Nanobody mutations at an acidic surface of KhpA

An aspartate closes the target's chain, at the edge of a site made mostly of strands, where glutamates lie among small hydrophobic patches. The target was the RNA-binding protein KhpA from Actinomycetota, possibly a single domain of it, and the binder was a 125-residue nanobody. The structures and binding effects described here were all computed, and none was measured.

Target sequence: MDEGAQDITELVKGIVLALVDEPDQAEVTSVYEGETIIVSIQVTPDDVGKIIGRQGRIIKSIRTLARAASSLGDGEQVEVEVLD

Starting nanobody: EVQLQASGGGFVQPGGSLRLSCAASGYTYSIPIMGWFRQAPGKEREFVSAITLGKIRRTYYADSVKGRFTISRDNSKNTVYLQMNSLRAEDTATYYCAPLIMRGGELELLEYDYWGQGTQVTVSS

Backbone model:
Amino acid sequence: MDEGAQDITELVKGIVLALVDEPDQAEVTSVYEGETIIVSIQVTPDDVGKIIGRQGRIIKSIRTLARAASSLGDGEQVEVEVLD
Amino acid sequence: EVQLQASGGGFVQPGGSLRLSCAASGYTYSIPIMGWFRQAPGKEREFVSAITLGKIRRTYYADSVKGRFTISRDNSKNTVYLQMNSLRAEDTATYYCAPLIMRGGELELLEYDYWGQGTQVTVSS
Repeated sequence: MDEGAQDITELVKGIVLALVDEPDQAEVTSVYEGETIIVSIQVTPDDVGKIIGRQGRIIKSIRTLARAASSLGDGEQVEVEVLD
Repeated sequence: EVQLQASGGGFVQPGGSLRLSCAASGYTYSIPIMGWFRQAPGKEREFVSAITLGKIRRTYYADSVKGRFTISRDNSKNTVYLQMNSLRAEDTATYYCAPLIMRGGELELLEYDYWGQGTQVTVSS
């Protein structure tokens, strides 16, 4: 597991666990597609709205933080997606 | 690098059953979704079924196989299975497994080309 992907995954996971009602069911993983890190968030259906937020404001903030964290490391592109 | 090996194909009469296996190795990353695709001669490769590999289990099926195929997993063996029942001639194809991601709300194949050899399923009288 690459250090950059691990660090970004842990950051996103920490945020997700703080937002959801069922953290034991939450899972955050990552995979490389080329040089892009794709972070996948899976939560219960009832918690999806808590990750997305009104007008997508929460997920946009998560993406911004993940990209900022990447710029401190290798500068890899980062995508954050919710599995629903 | 994730390496995928599909197996379990064969020759079967219409109405018969087969169970395919997809064994995964090379755990550099946590793959979120594993899927099955098939390709018949002269046709484009098409999606068959997918299953999430995390704590929450979700399954996806192409309309043409719903009710006849069942995808499952055994995470302790890093293996995904496709139980194919009520097989028809149109199910004849080479079946491949591949890792998937969700992007923009849709299942997408990971860009890396790790199709492997696939496993042949032939349904014939």

Residues are numbered sequentially along each chain, not by an antibody scheme. In the starting model, the binder's CDR1 lay against target T29, V31, S40 and L83. CDR2 reached target D24, E27, Q42 and D84, while CDR3 met target E33, I38, E79 and E81. Every mutation was made in the binder, and each mutant was compared with the parent sequence, meaning the best design up to that point.

1. R103D/Y112N was predicted to weaken binding greatly. In the parent, CDR3 residue R103 formed salt bridges with target E33 and E79, while Y112 had no stable contact. The mutant could not be placed reliably on the target. An aspartate facing those glutamates was the likelier cause, although the mutations were not separated.

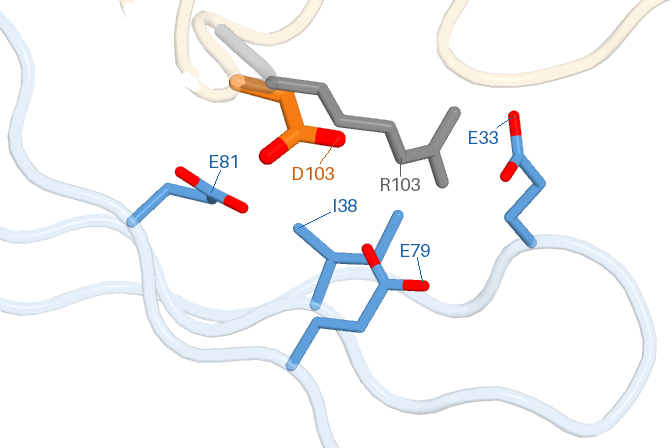
R103D laid onto the parent's pose near target E33, I38, E79 and E81, with the old side chain gray, the new one orange and target residues blue. These views use one predicted model apiece and draw its polar contacts as dashes; a bond that most other predictions lack is treated as absent in the text.

2. The E111G mutant was predicted to bind more tightly. Binder E111, in CDR3, had packed against target E33 and hydrogen-bonded to it through the backbone, but had also brought like charges together. Glycine only grazed E33, so relief of repulsion probably outweighed the lost contacts. This mutant became the parent sequence.

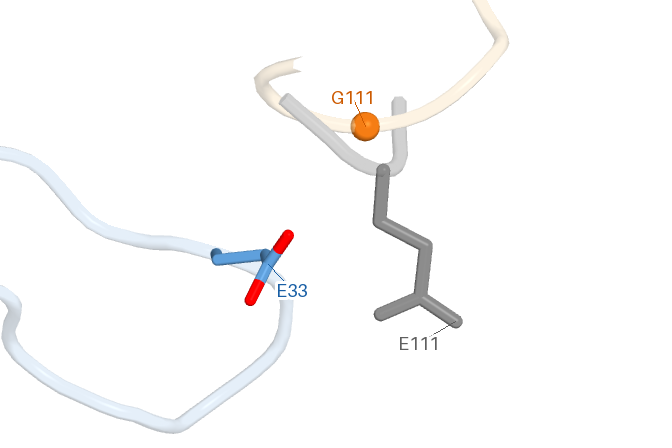
E111G beside target E33.

3. S30T, in CDR1, was predicted to be neutral. The binder's serine had brushed target M1, T29, S30 and V31. Threonine, larger by a methyl group, packed against target T29 to no evident benefit, and serine stayed.

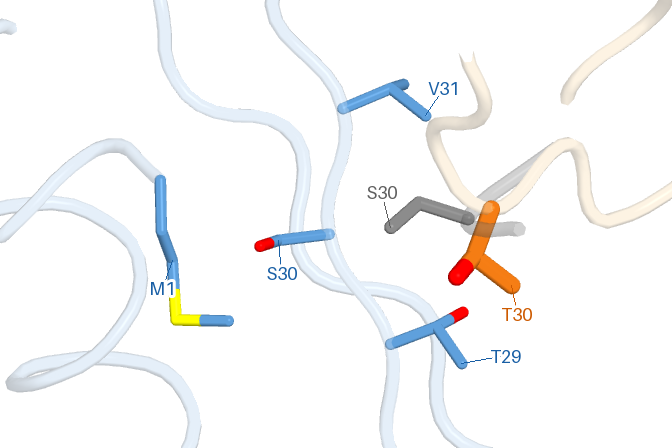
S30T with target M1, T29, S30 and V31.

4. I33H/R58H was predicted to be strongly deleterious. Binder I33 in CDR1 had rested on target L83, and R58 in CDR2 had lain against target D84, hydrogen-bonding to its backbone. No dependable pose emerged for the mutant. Histidine is more polar than isoleucine, and shorter and less often charged than arginine, so either mutation could have been responsible.

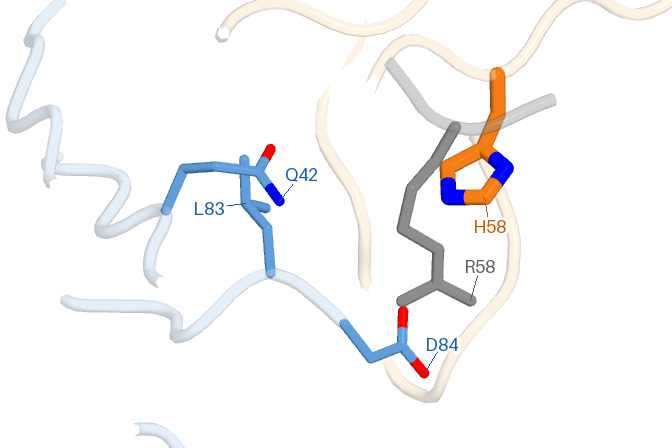
R58H with target Q42, L83 and D84.

5. S30G/M102K was predicted to strengthen binding. In CDR3, K102 preserved the methionine's packing on target L83 and added a salt bridge and a hydrogen bond to target D84, the latter with its backbone. Lysine suits such a spot, having a hydrocarbon stem and a positive tip. Binder G30 touched target T29, S30 and V31 only lightly. The credit could not be divided here, and both mutations were carried forward.

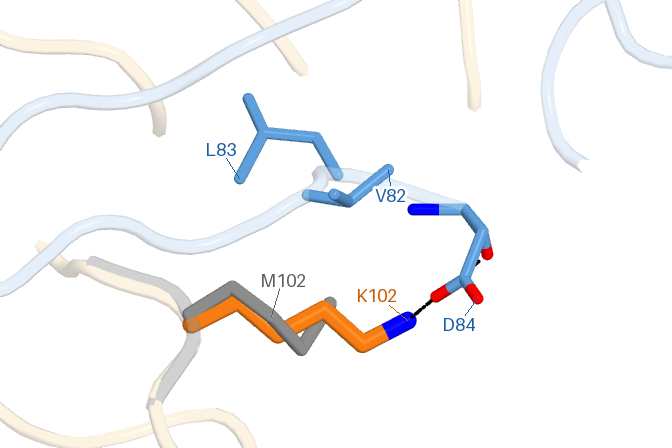
M102K with target V82, L83 and D84.

6. The Y29F/G30D mutant was predicted to bind more weakly. Binder F29 lost the tyrosine's faint contact with target S30 and V31, while D30 remained as loosely engaged as glycine. Nearby, binder P32 stopped packing on target S40. Adding an acid near an acidic surface may have displaced CDR1, but losing the hydroxyl could also have contributed.

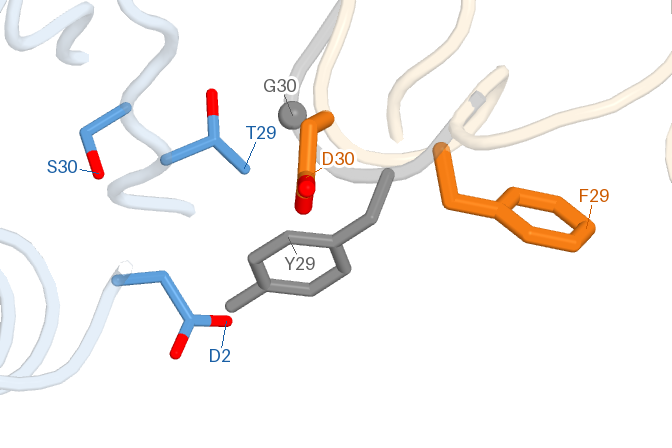
G30D and Y29F with target D2, T29 and S30.

7. G54L, in CDR2, was predicted to be beneficial. Leucine packed against target E27 and Q42, which glycine had hardly reached. Binder K55 gained packing on E27 and a backbone hydrogen bond to Q42, and the backbone of binder G30 bonded to target T29. Filling this gap apparently seated both loops better, and L54 joined the parent sequence.

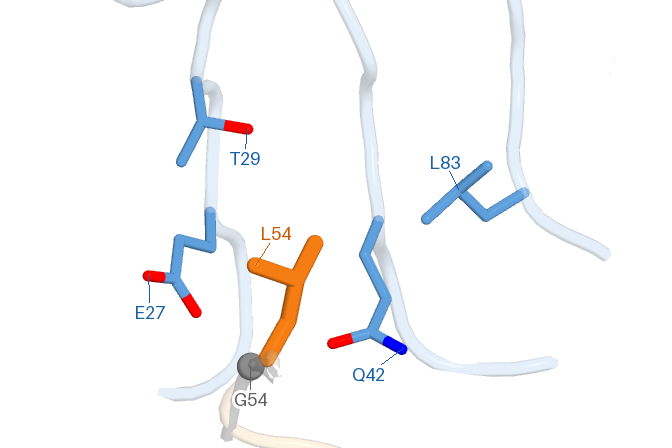
G54L with target E27, T29, Q42 and L83.

8. For R103Y/G111E, the prediction was much weaker binding. Tyrosine packed on target I38, E79 and E81 but gave up the arginine's salt bridges to E33 and E79. The restored binder E111 lay against target E33 and hydrogen-bonded to the backbone of target G34. Glutamate had already been the poorer choice in mutant 2, and removing the positive charge nearby plausibly compounded its cost.

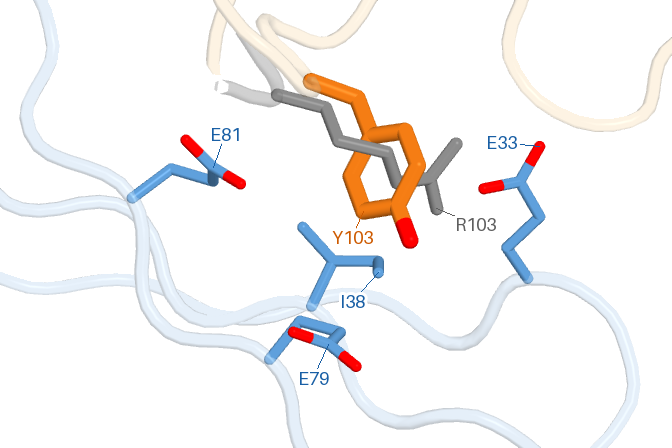
R103Y with target E33, I38, E79 and E81.

9. L54P was predicted to weaken binding. Proline scarcely reached target E27 and lost the leucine's packing on Q42. Binder K55 and I56 both lost their backbone hydrogen bonds to target Q42, suggesting that the rigid ring had reshaped CDR2. New contacts, including a hydrogen bond from binder T52 to Q42, did not compensate.

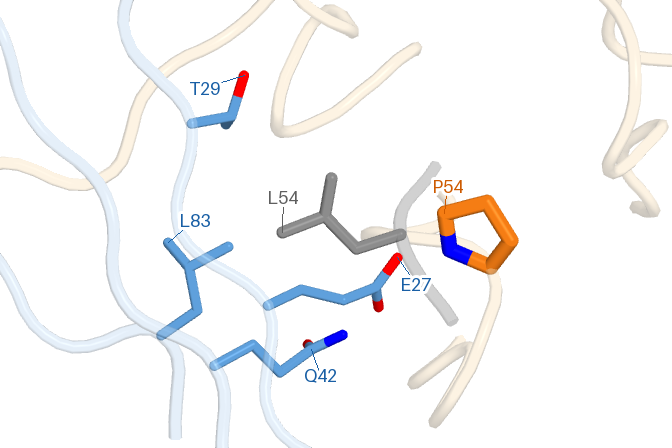
L54P with target E27, T29, Q42 and L83.

10. The L54F mutant was also predicted to bind more weakly. Phenylalanine covered more of the target, reaching T29, S40 and L83 as well as E27 and Q42. However, binder K55 lost its backbone bond to Q42, and binder I56 came away from target V43. The larger ring seemed to gain its contacts at its neighbours' expense, so leucine stayed.

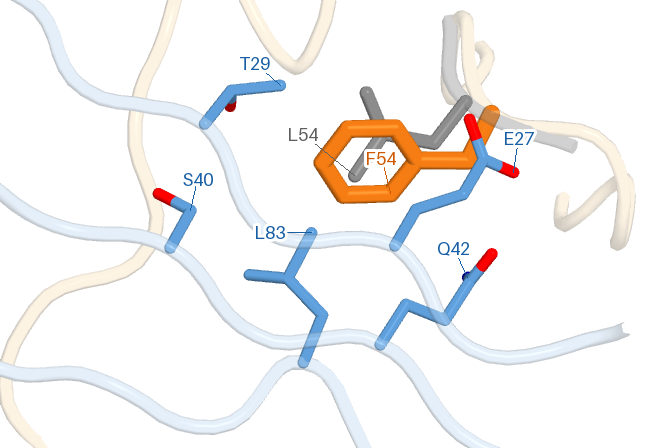
L54F with target E27, T29, S40, Q42 and L83.

11. G111N was predicted to leave binding essentially unchanged. Asparagine restored packing against target E33 without bringing a charge. This suggested that the trouble with glutamate at binder position 111 had been its charge more than the presence of a side chain. The parent kept glycine.

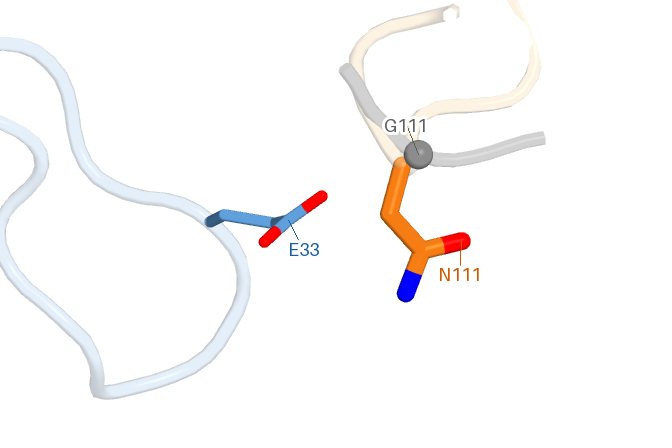
G111N beside target E33.

12. Y29T was predicted to be neutral. Like the tyrosine, the binder's threonine only skimmed target S30 and V31, so the aromatic ring appeared dispensable. That pointed toward G30D as the problem in mutant 6, though phenylalanine was never tried alone. Tyrosine was retained.

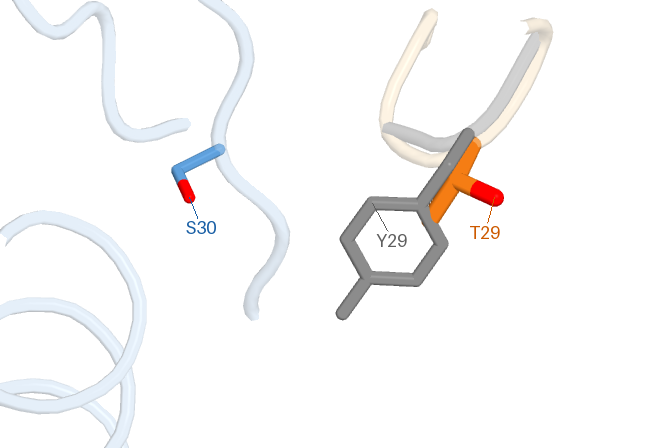
Y29T beside target S30.

13. P32S, in CDR1, was predicted to be deleterious. Proline had packed on target S40, whereas serine made only glancing contact with target T29, S40 and L83. The backbone bonds from binder G30 to target T29 and from binder K55 to target Q42 disappeared, as did the packing of binder R103 on target E81. Proline's rigidity may therefore have helped position all the binding loops.

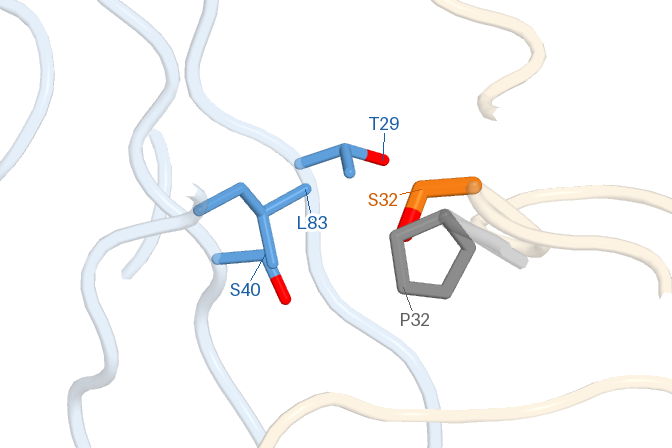
P32S with target T29, S40 and L83.

14. I101V/E106R made no appreciable difference to predicted binding and was not kept. In CDR3, valine packed on target I38 as isoleucine had, and binder position 106 made no lasting contact with either charge. Positive charge away from the interface seemed to offer little, although opposing effects of the two mutations could not be excluded.

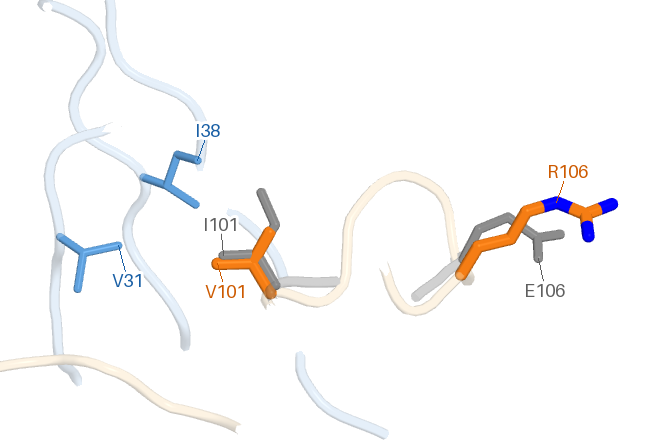
I101V and E106R with target V31 and I38.

15. G30S was predicted to weaken binding. The binder's glycine had bonded to target T29 through its backbone, and serine substituted a side-chain hydrogen bond. Glycine may have allowed a closer approach or a more favorable loop shape. This reversal showed that G30 mattered in the current parent, and hinted that it had contributed in mutant 5.

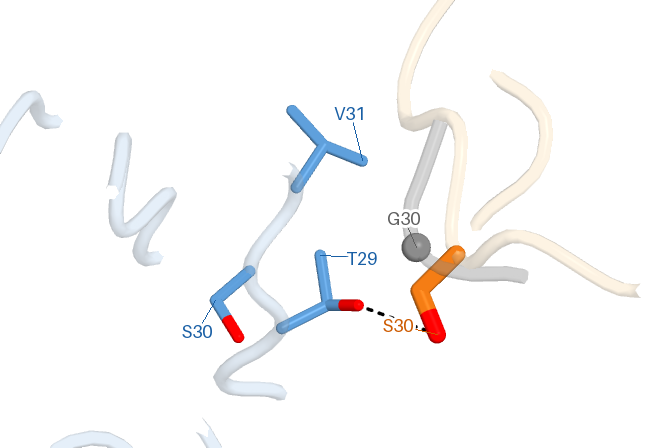
G30S with target T29, S30 and V31.

16. The K55D mutant was predicted to bind far more weakly. This CDR2 lysine had hydrogen-bonded to the backbone of target D24 and A26, packed on E27, and used its own backbone to bond with E27 and Q42. Aspartate kept only the backbone bond to E27, and placed a negative charge beside that glutamate. Binder R58 gained a salt bridge to target D84 while binder K102 lost its own. Shorter reach and repulsion probably both contributed.

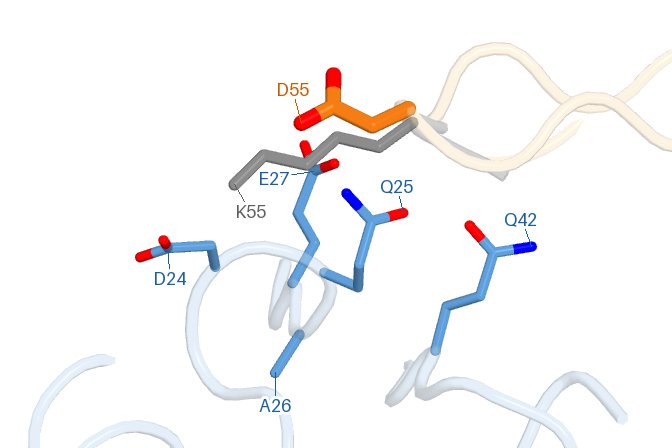
K55D with target D24, Q25, A26, E27 and Q42.

17. T52I/G104P was predicted to weaken binding severely. Binder T52 in CDR2 had only brushed target Q42, while G104 in CDR3 had made a backbone hydrogen bond to target E81. The mutant's placement was too uncertain to interpret. Proline lacks an amide hydrogen and restricts the backbone, which made G104P a plausible cause, but T52I could not be ruled out.

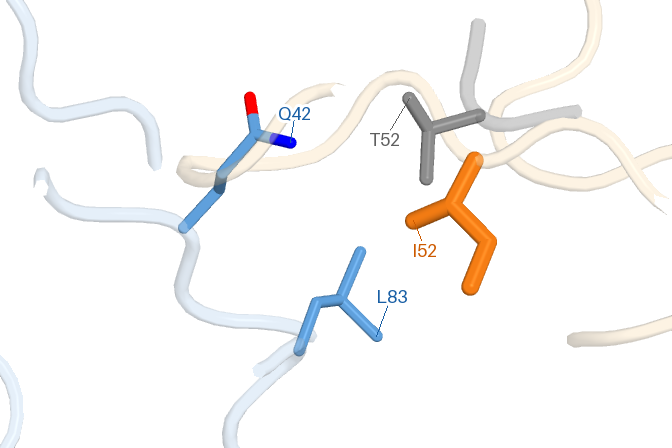
T52I laid onto the parent's pose near target Q42 and L83.

The best design overall was mutant 7, carrying S30G/G54L/M102K/E111G. It was predicted to bind much more tightly than the starting nanobody, with moderate confidence in its modelled interface.

Final nanobody: EVQLQASGGGFVQPGGSLRLSCAASGYTYGIPIMGWFRQAPGKEREFVSAITLLKIRRTYYADSVKGRFTISRDNSKNTVYLQMNSLRAEDTATYYCAPLIKRGGELELLGYDYWGQGTQVTVSS

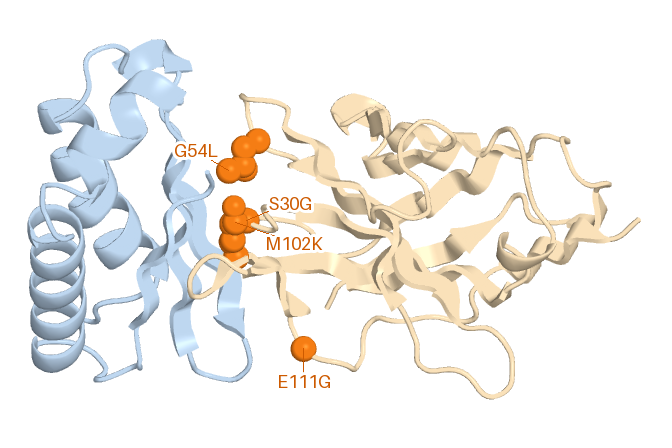
The whole final complex, with the target pale blue, the binder pale orange and the side chains that differ from the start as orange spheres.

The predictions favored long, positive side chains where they could reach the target's acids and backbone. Binder K55 lay by target D24, A26 and E27, R103 bridged target E33 and E79, and R58 and K102 met target D84. Of these, only K55 was tested alone.

Between the charges, the models favored a close fit: a medium-sized aliphatic residue at binder position 54 against target E27 and Q42, proline at 32 against target S40, and glycine at 30 beside target T29. Binder I56, I101 and L110 supplied further packing, and backbone hydrogen bonds ran from K55 and I56 to target Q42 and from G104 to target E81. Binder position 111 did best uncharged, while 29 and 106 appeared tolerant. The predictions argued against acids at binder positions 55 and 111, and probably at 30 and 103, and against proline or a bulky ring at 54, where extra contacts came at the cost of backbone hydrogen bonding in CDR2.